# Side-chain replacements in a minibinder against toxin CcdB

Target, toxin CcdB: MKQFDLYVNTDSDSHATYPFFVDVQSNLLDGLNSRVVIPIASAQDAKAFPKNLCPLVEIGGWKYALLTHQITTVSVSFLTQKEGSLLLNRTDIISALDFLLTGI

Starting minibinder: SAEEILKELLRELEEIEKTSKSPEERKERGKKVAIEYMERARKMGDEELYSAIRTYGIMFLQGTLAEALKN

The predicted pose of the binder on its target:
């Protein structure tokens, strides 16, 4: 698994609200048993938040948003269904992470 | 080296864990140290180190760092 890898949320209780997660953990820390992830929701569910905190991404032709303020740590065992990568969005994602740290 | 800086960070975060008097103090001290180490990495031009420090900082603030370090 690599930084910016995209995963399907396989938890049936939360999948409708958060269909994806993006892995934002540093590649230097690939040996840890945990990953830092940002949940991804429909763009509609993120309308109330600034775009520099919750950047928009396109997955499978549909618009979604990263809920950067809901960043969390999960066990690597939860990240089983890789869907692709948000590497092309890295600049927006990195900016959102830095905004989060300066604002919290 | 990057490895040495990360070990220094982890030692400082452990000290914060041991000596903080409240959850609020722990959060404020942890955030400050993480930002200071990130700035150090930025001045070195080391993007991977910057990202690693950010990750450890987030794990510390969420209370998940000790578990993450247990292999």
């Amino acid at each position: 698994m690599k930084q910016f890898d995209l995963y399907v949320n396989t938890d049936s209780d939360s999948h409708a609200t958060y269909p994806f997660f993006v892995d934002v953990q540093s590649n230097l820390l690939d040996g840890l048993n945990s990953r830092v992830v940002i949940p991804i929701a429909s763009a509609q569910d993120a309308k109330a938040f600034p775009k520099n905190l919750c950047p928009l991404v396109e997955i499978g032709g549909w618009k979604y948003a990263l809920l950067t303020h809901q960043i969390t740590t999960v066990s690597v065992s939860f990240l089983t269904q890789k869907e692709g990568s948000l590497l092309l969005n890295r600049t927006d994602i990195i900016s959102a992470l830095d905004f989060l740290l300066t604002g919290i | 080296s990057a490895e040495e800086i990360l070990k220094e960070l982890l030692r400082e975060l452990e000290e914060i864990e041991k000596t903080s008097k409240s959850p609020e103090e722990r959060k404020e001290r942890g955030k400050k140290v993480a930002i200071e180490y990130m700035e150090r990495a930025r001045k070195m031009g080391d993007e991977e180190l910057y990202s690693a420090i950010r990750t450890y900082g987030i794990m510390f603030l969420q209370g998940t760092l000790a578990e993450a370090l247990k292999n």

All structures and outcomes here come from computer predictions of the complex, and none has been measured.

## Gln62Leu

Q: What happens when Gln62, in the binder's third helix, becomes leucine?

A: Predicted binding is greatly improved, and this variant becomes the current lead. The glutamine only grazes target Ile71 and Thr72, whereas leucine settles against Thr72. A nonpolar side chain probably suits this patch because it can be buried without stripping water from an amide.

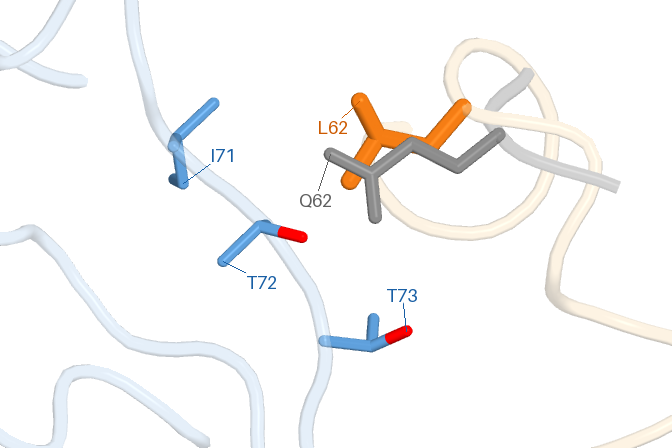
Gln62Leu beside target Ile71, Thr72 and Thr73, with the old side chain gray, the new one orange and target residues blue. The close-ups each come from a single predicted structure, whose polar contacts are dashed; some don't hold up in repeat predictions, and the text doesn't count them.

## Thr55Glu

Q: How does the binder fare with Thr55Glu, midway along helix 3?

A: It is predicted to bind much more weakly, so Thr55 stays. Both residues lie against target Gln25 and Leu29 and hydrogen-bond to the Ser26 backbone, so the contacts alone do not explain the drop. Burying a longer, charged side chain beside a leucine may be the cost.

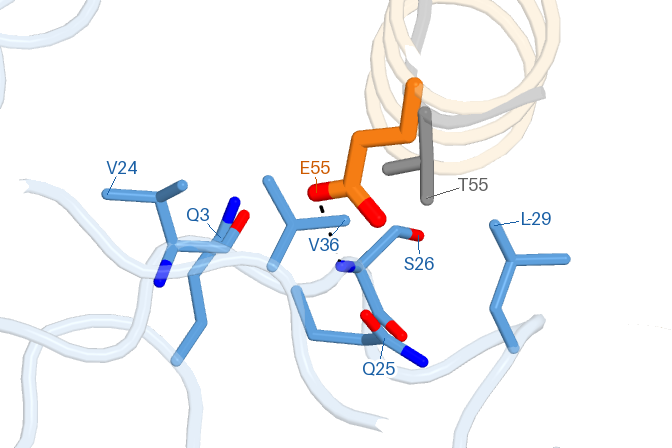
Thr55Glu among target Gln25, Ser26, Leu29 and Val36.

## Glu14Asp and Leu62Gln

Q: What follows from pairing Glu14Asp in helix 1 with Leu62Gln?

A: The variant is a poorer predicted binder and is dropped. Neither acid at binder position 14 keeps contact with the target, while Gln62 rests on target Ile71 in place of leucine's contact with Thr72. Since Gln62Leu helps on its own, reversing it is the likely cause.

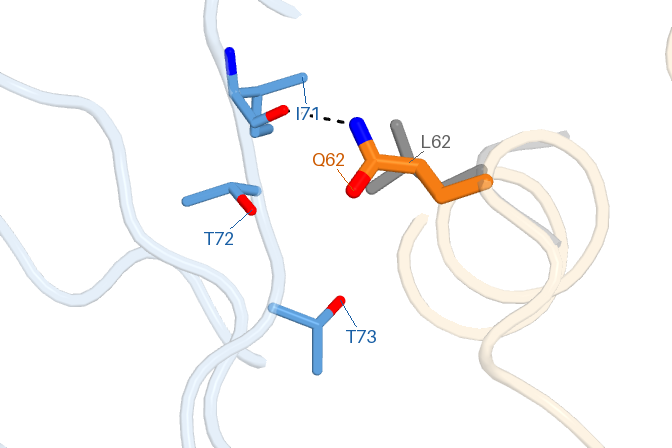
Leu62Gln next to target Ile71, Thr72 and Thr73.

## Thr55Ser

Q: What does removing a methyl group through Thr55Ser do?

A: Predicted binding is essentially unchanged, and the current lead keeps threonine. Serine preserves the hydrogen bond to the target's Ser26 backbone but gives up packing against Gln25 and Leu29, while binder Met59 picks up Gln25. A small hydroxyl-bearing residue appears sufficient here.

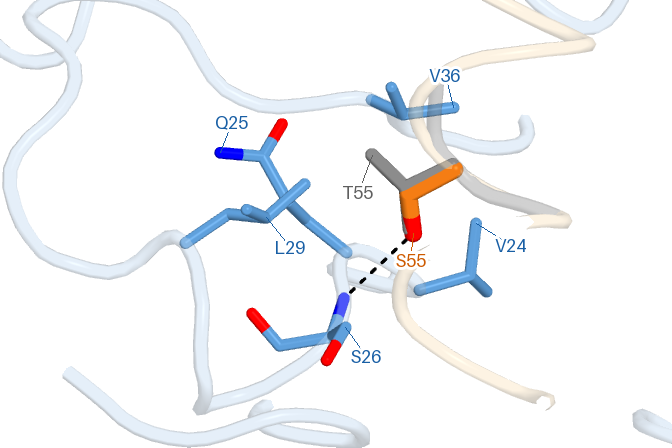
Thr55Ser with target Gln25, Ser26 and Leu29.

## Ser51Asp

Q: What is the effect of Ser51Asp, a turn earlier in helix 3?

A: The variant is predicted to bind more tightly and becomes the current lead. Aspartate retains serine's hydrogen bond to target Gln3 and adds packing against Ser26. Binder Arg54 and Ile58 also gain contact with target Leu101. The carboxylate, a good hydrogen-bond acceptor, may fill this polar site more fully.

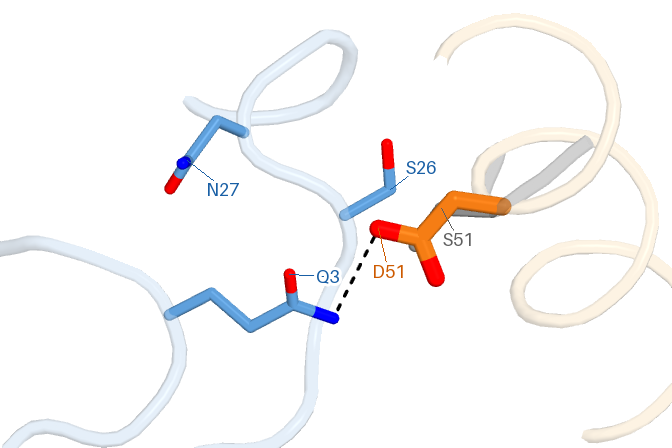
Ser51Asp beside target Gln3, Ser26 and Asn27.

## Ser20Ala and Asp51Ser

Q: How does Ser20Ala, in a binder loop, combine with Asp51Ser?

A: Predicted binding is reduced, and neither replacement is kept. Position 20 has no lasting target contact in either form. Ser51 still bonds to target Gln3 but loses the packing against Ser26, so the decline probably reflects undoing Ser51Asp.

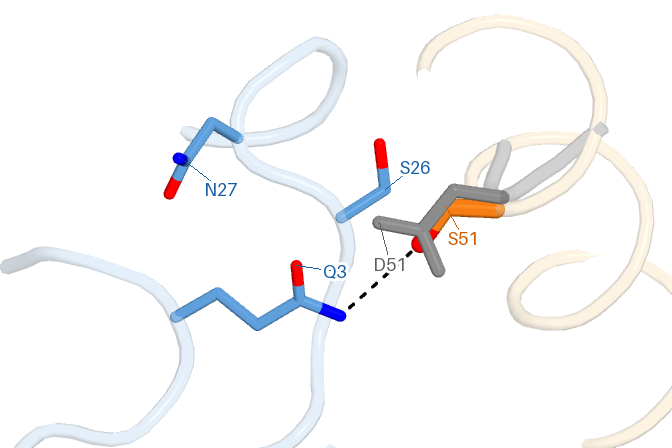
Asp51Ser beside target Gln3, Ser26 and Asn27.

## Asp51Tyr and Leu62Ser

Q: What if helix 3 takes both Asp51Tyr and Leu62Ser?

A: By the model, this variant is far less likely to bind, and it is discarded. In the current lead, Asp51 engages target Gln3 and Ser26, and Leu62 covers Ile71 and Thr72. The variant cannot be placed reliably, so its contacts are unknown, and this pair alone cannot show which replacement is responsible.

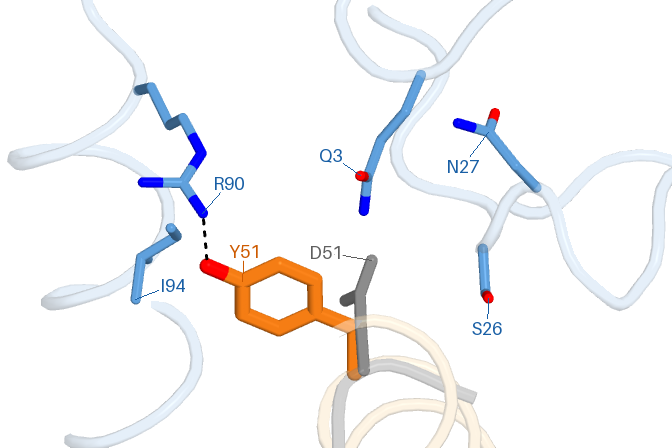
Asp51Tyr with target Gln3, Ser26, Asn27, Arg90 and Ile94.

## Glu47Leu

Q: What comes of Glu47Leu, near the start of helix 3?

A: Predicted binding holds about level, and Glu47 stays. The glutamate forms a salt bridge with target Arg90, while leucine finds no regular partner. That bridge seems to contribute little, as is common for ion pairs exposed to water.

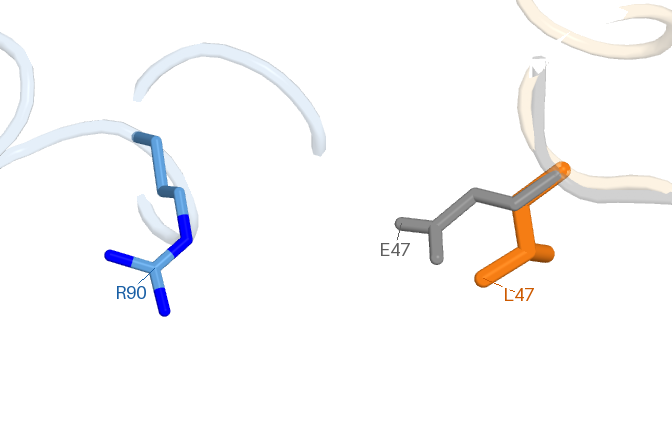
Glu47Leu and target Arg90.

## Arg54Thr

Q: How does the design respond to Arg54Thr in helix 3?

A: It becomes a much poorer predicted binder, so the arginine is retained. Arg54 lies along target Leu97 and Leu101 and forms a salt bridge with Asp98. Of these, threonine keeps only Leu97. The site apparently rewards arginine's combination of a long hydrocarbon stem and a positive tip.

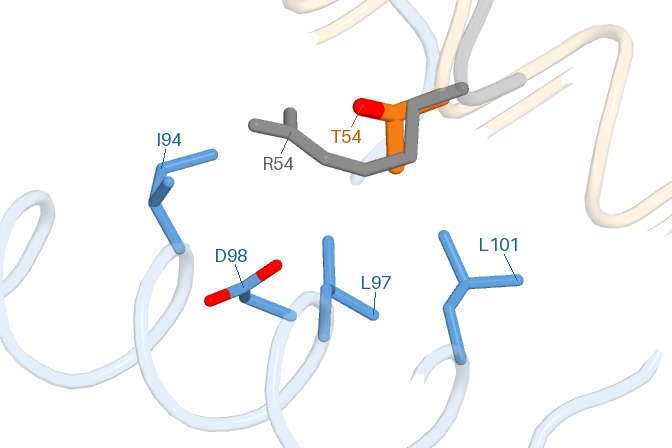
Arg54Thr facing target Ile94, Leu97, Asp98 and Leu101.

## Glu47Asn

Q: What does a neutral amide do at binder position 47, through Glu47Asn?

A: The variant is about as likely to bind, by the model, and is not adopted. The salt bridge to target Arg90 disappears again, and asparagine makes no stable contact in its place. Polar and nonpolar replacements both suggest that the bridge is dispensable.

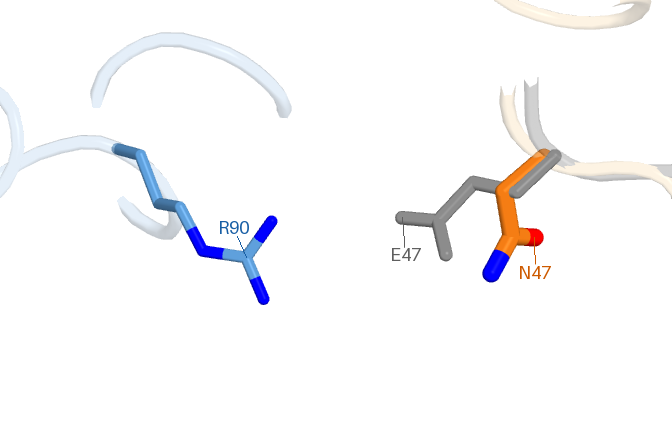
Glu47Asn and target Arg90.

## Asp51Leu and Ala68Phe

Q: What results from Asp51Leu together with Ala68Phe in helix 4?

A: Predicted binding is sharply reduced, and the current lead stands. Leucine cannot reproduce Asp51's hydrogen bond to target Gln3, and phenylalanine adds bulk where Ala68 just brushes target Leu32, Asn33 and Ser34. Either could be to blame, and the model offers no trustworthy arrangement of the complex to inspect.

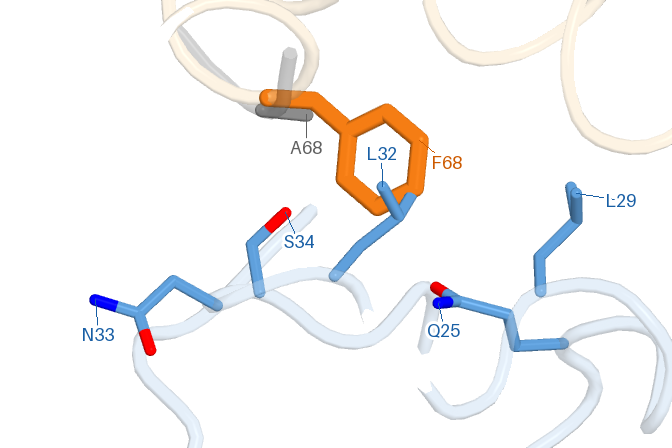
Ala68Phe, with the variant overlaid on the earlier design's pose, near target Leu32, Asn33 and Ser34.

## Glu48Val

Q: Does Glu48Val, early in helix 3, alter the prediction?

A: Predicted binding stays much the same, so Glu48 remains. Glutamate only skims target Ser26 and Leu28, whereas valine sits against Leu28. Meanwhile binder Arg54 loses contact with target Leu101. The two changes may offset each other, or both may be minor.

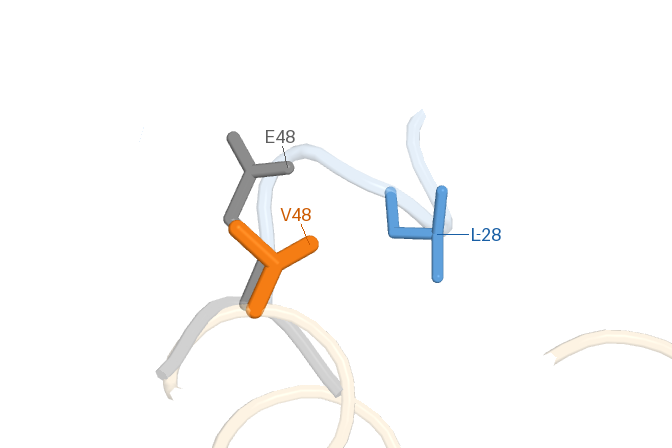
Glu48Val next to target Leu28.

## Thr64Tyr

Q: What happens when Thr64Tyr puts an aromatic ring in helix 4?

A: The variant is predicted to bind far more weakly and is set aside. Threonine rests on target Thr73, and tyrosine adds packing and a hydrogen bond with Thr72. Other contacts appear too, but binder Arg54 and Ile58 lose target Leu101, and binder Met59 loses Leu32. The ring may shift the binder, gaining local contacts at the expense of helix 3's hydrophobic fit.

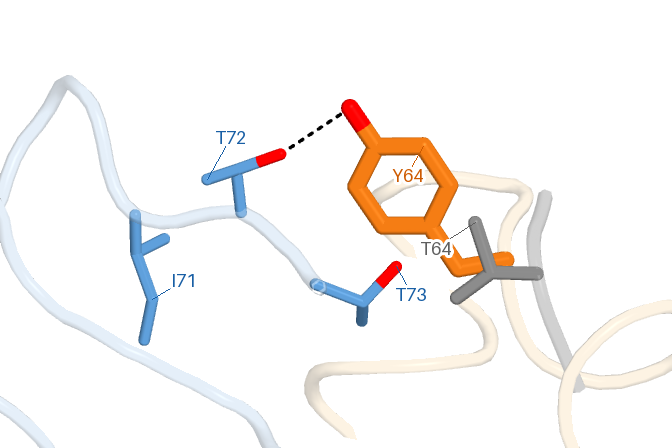
Thr64Tyr beside target Ile71, Thr72 and Thr73.

## Leu61Ile

Q: How does moving a side-chain branch with Leu61Ile affect helix 3's fit?

A: There is no appreciable change in predicted binding, and Leu61 is kept. Both isomers make only glancing contact with target Leu101, which probably explains why the difference in shape matters little.

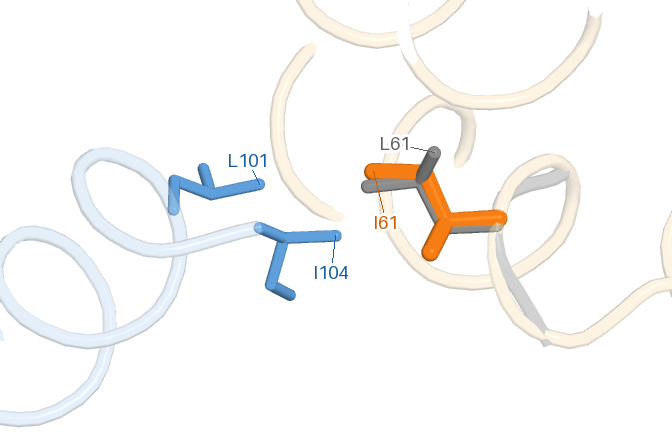
Leu61Ile near target Leu101 and Ile104.

## Met59Val and Thr64Met

Q: What do Met59Val in helix 3 and Thr64Met in helix 4 do together?

A: They give a far poorer predicted binder, and neither is carried forward. Met59 spans target Leu32 and Val36, but the shorter valine reaches only Val36. Binder position 64 moves from target Thr73 to Thr72, and binder Asp51 loses Gln3 and Ser26. Despite some new contacts elsewhere, the fit seems disturbed, though neither replacement can be singled out.

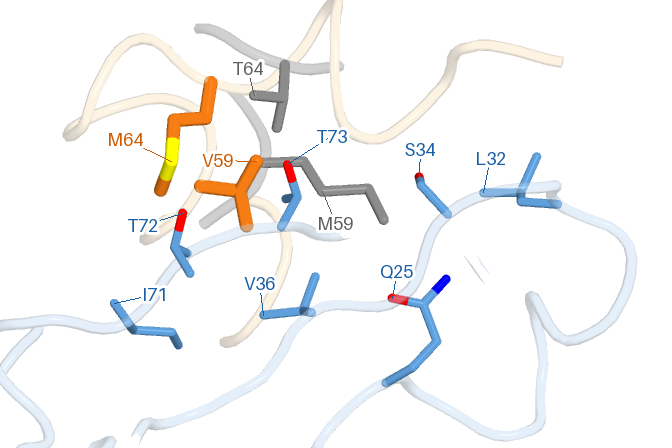
Met59Val and Thr64Met with target Leu32, Val36, Thr72 and Thr73.

## Asp51Tyr

Q: What does Asp51Tyr do by itself?

A: Predicted binding falls steeply, and Asp51 stays. Aspartate engages target Gln3 and Ser26, while the tyrosine variant has no dependable placement. This replacement is thus enough to cause a large loss without Leu62Ser, plausibly because the ring is too big for a site that accepts serine and aspartate.

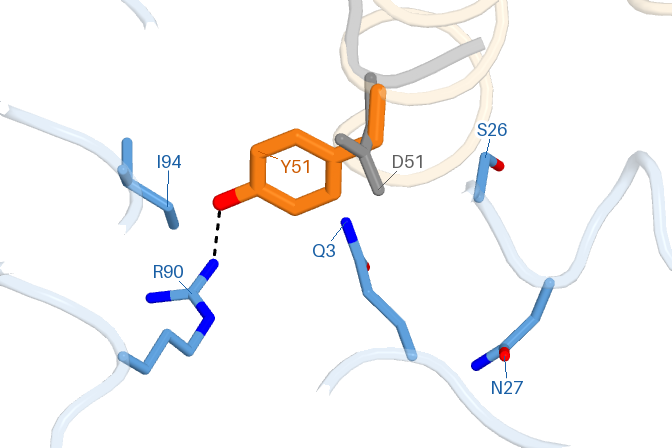
Asp51Tyr among target Gln3, Ser26, Asn27, Arg90 and Ile94.

## Ala2Val and Tyr50Arg

Q: How does the binder fare with Ala2Val in helix 1 and Tyr50Arg in helix 3?

A: It is a better predicted binder, and both replacements enter the current lead. Tyr50 hardly reaches target Asp98, whereas arginine forms a salt bridge with it. Val2 lightly touches target Leu28, where alanine has no consistent contact, and binder Arg54 trades target Leu101 for Ile94. The added charge pairing is a plausible explanation, but neither replacement is tested alone.

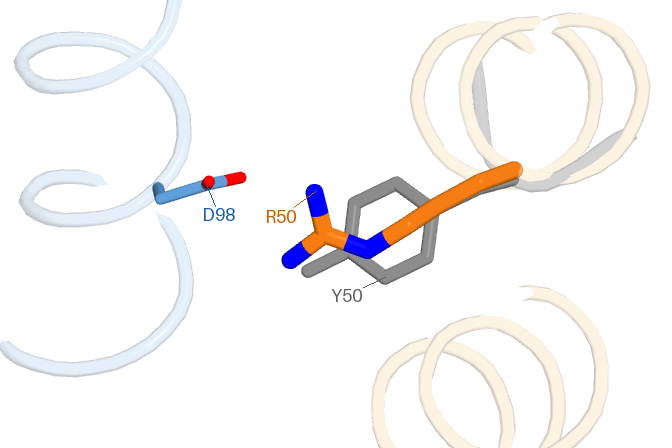
Tyr50Arg and target Asp98.

## The resulting design

The best design overall carries Ala2Val, Tyr50Arg, Ser51Asp and Gln62Leu. It is a far better predicted binder than the starting sequence, and its interface is modelled with confidence.

Final sequence: SVEEILKELLRELEEIEKTSKSPEERKERGKKVAIEYMERARKMGDEELRDAIRTYGIMFLLGTLAEALKN

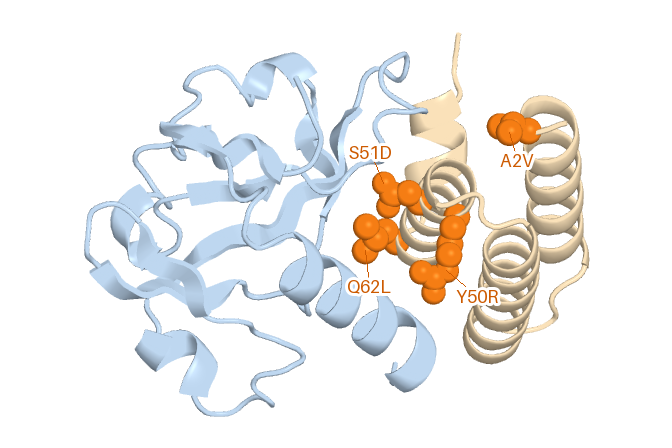
The whole final complex, with the target pale blue, the binder pale orange and side chains that differ from the start as orange spheres.

## What CcdB wants from a binder

The predictions favor an interface carried by helix 3. The clearest preferences are for a compact polar residue at 51, with aspartate ahead of serine, facing target Gln3 and Ser26; arginine at 54, crossing target Leu97 to Asp98; threonine or serine at 55, bonding to the target's Ser26 backbone; and nonpolar leucine at 62, against target Ile71 and Thr72.

Arginine at 50 near target Asp98 and methionine at 59 across target Leu32 and Val36 also appear favorable, though that evidence comes from paired replacements. In helix 4, the small Thr64 suits target Thr73. Binder positions 47, 48 and 61 tolerate the replacements tried.

The predictions argue against tyrosine at 51 or 64, glutamate at 55, and a short, neutral side chain at 54. Extra local contacts are no guarantee of better predicted binding, especially when packing is lost elsewhere.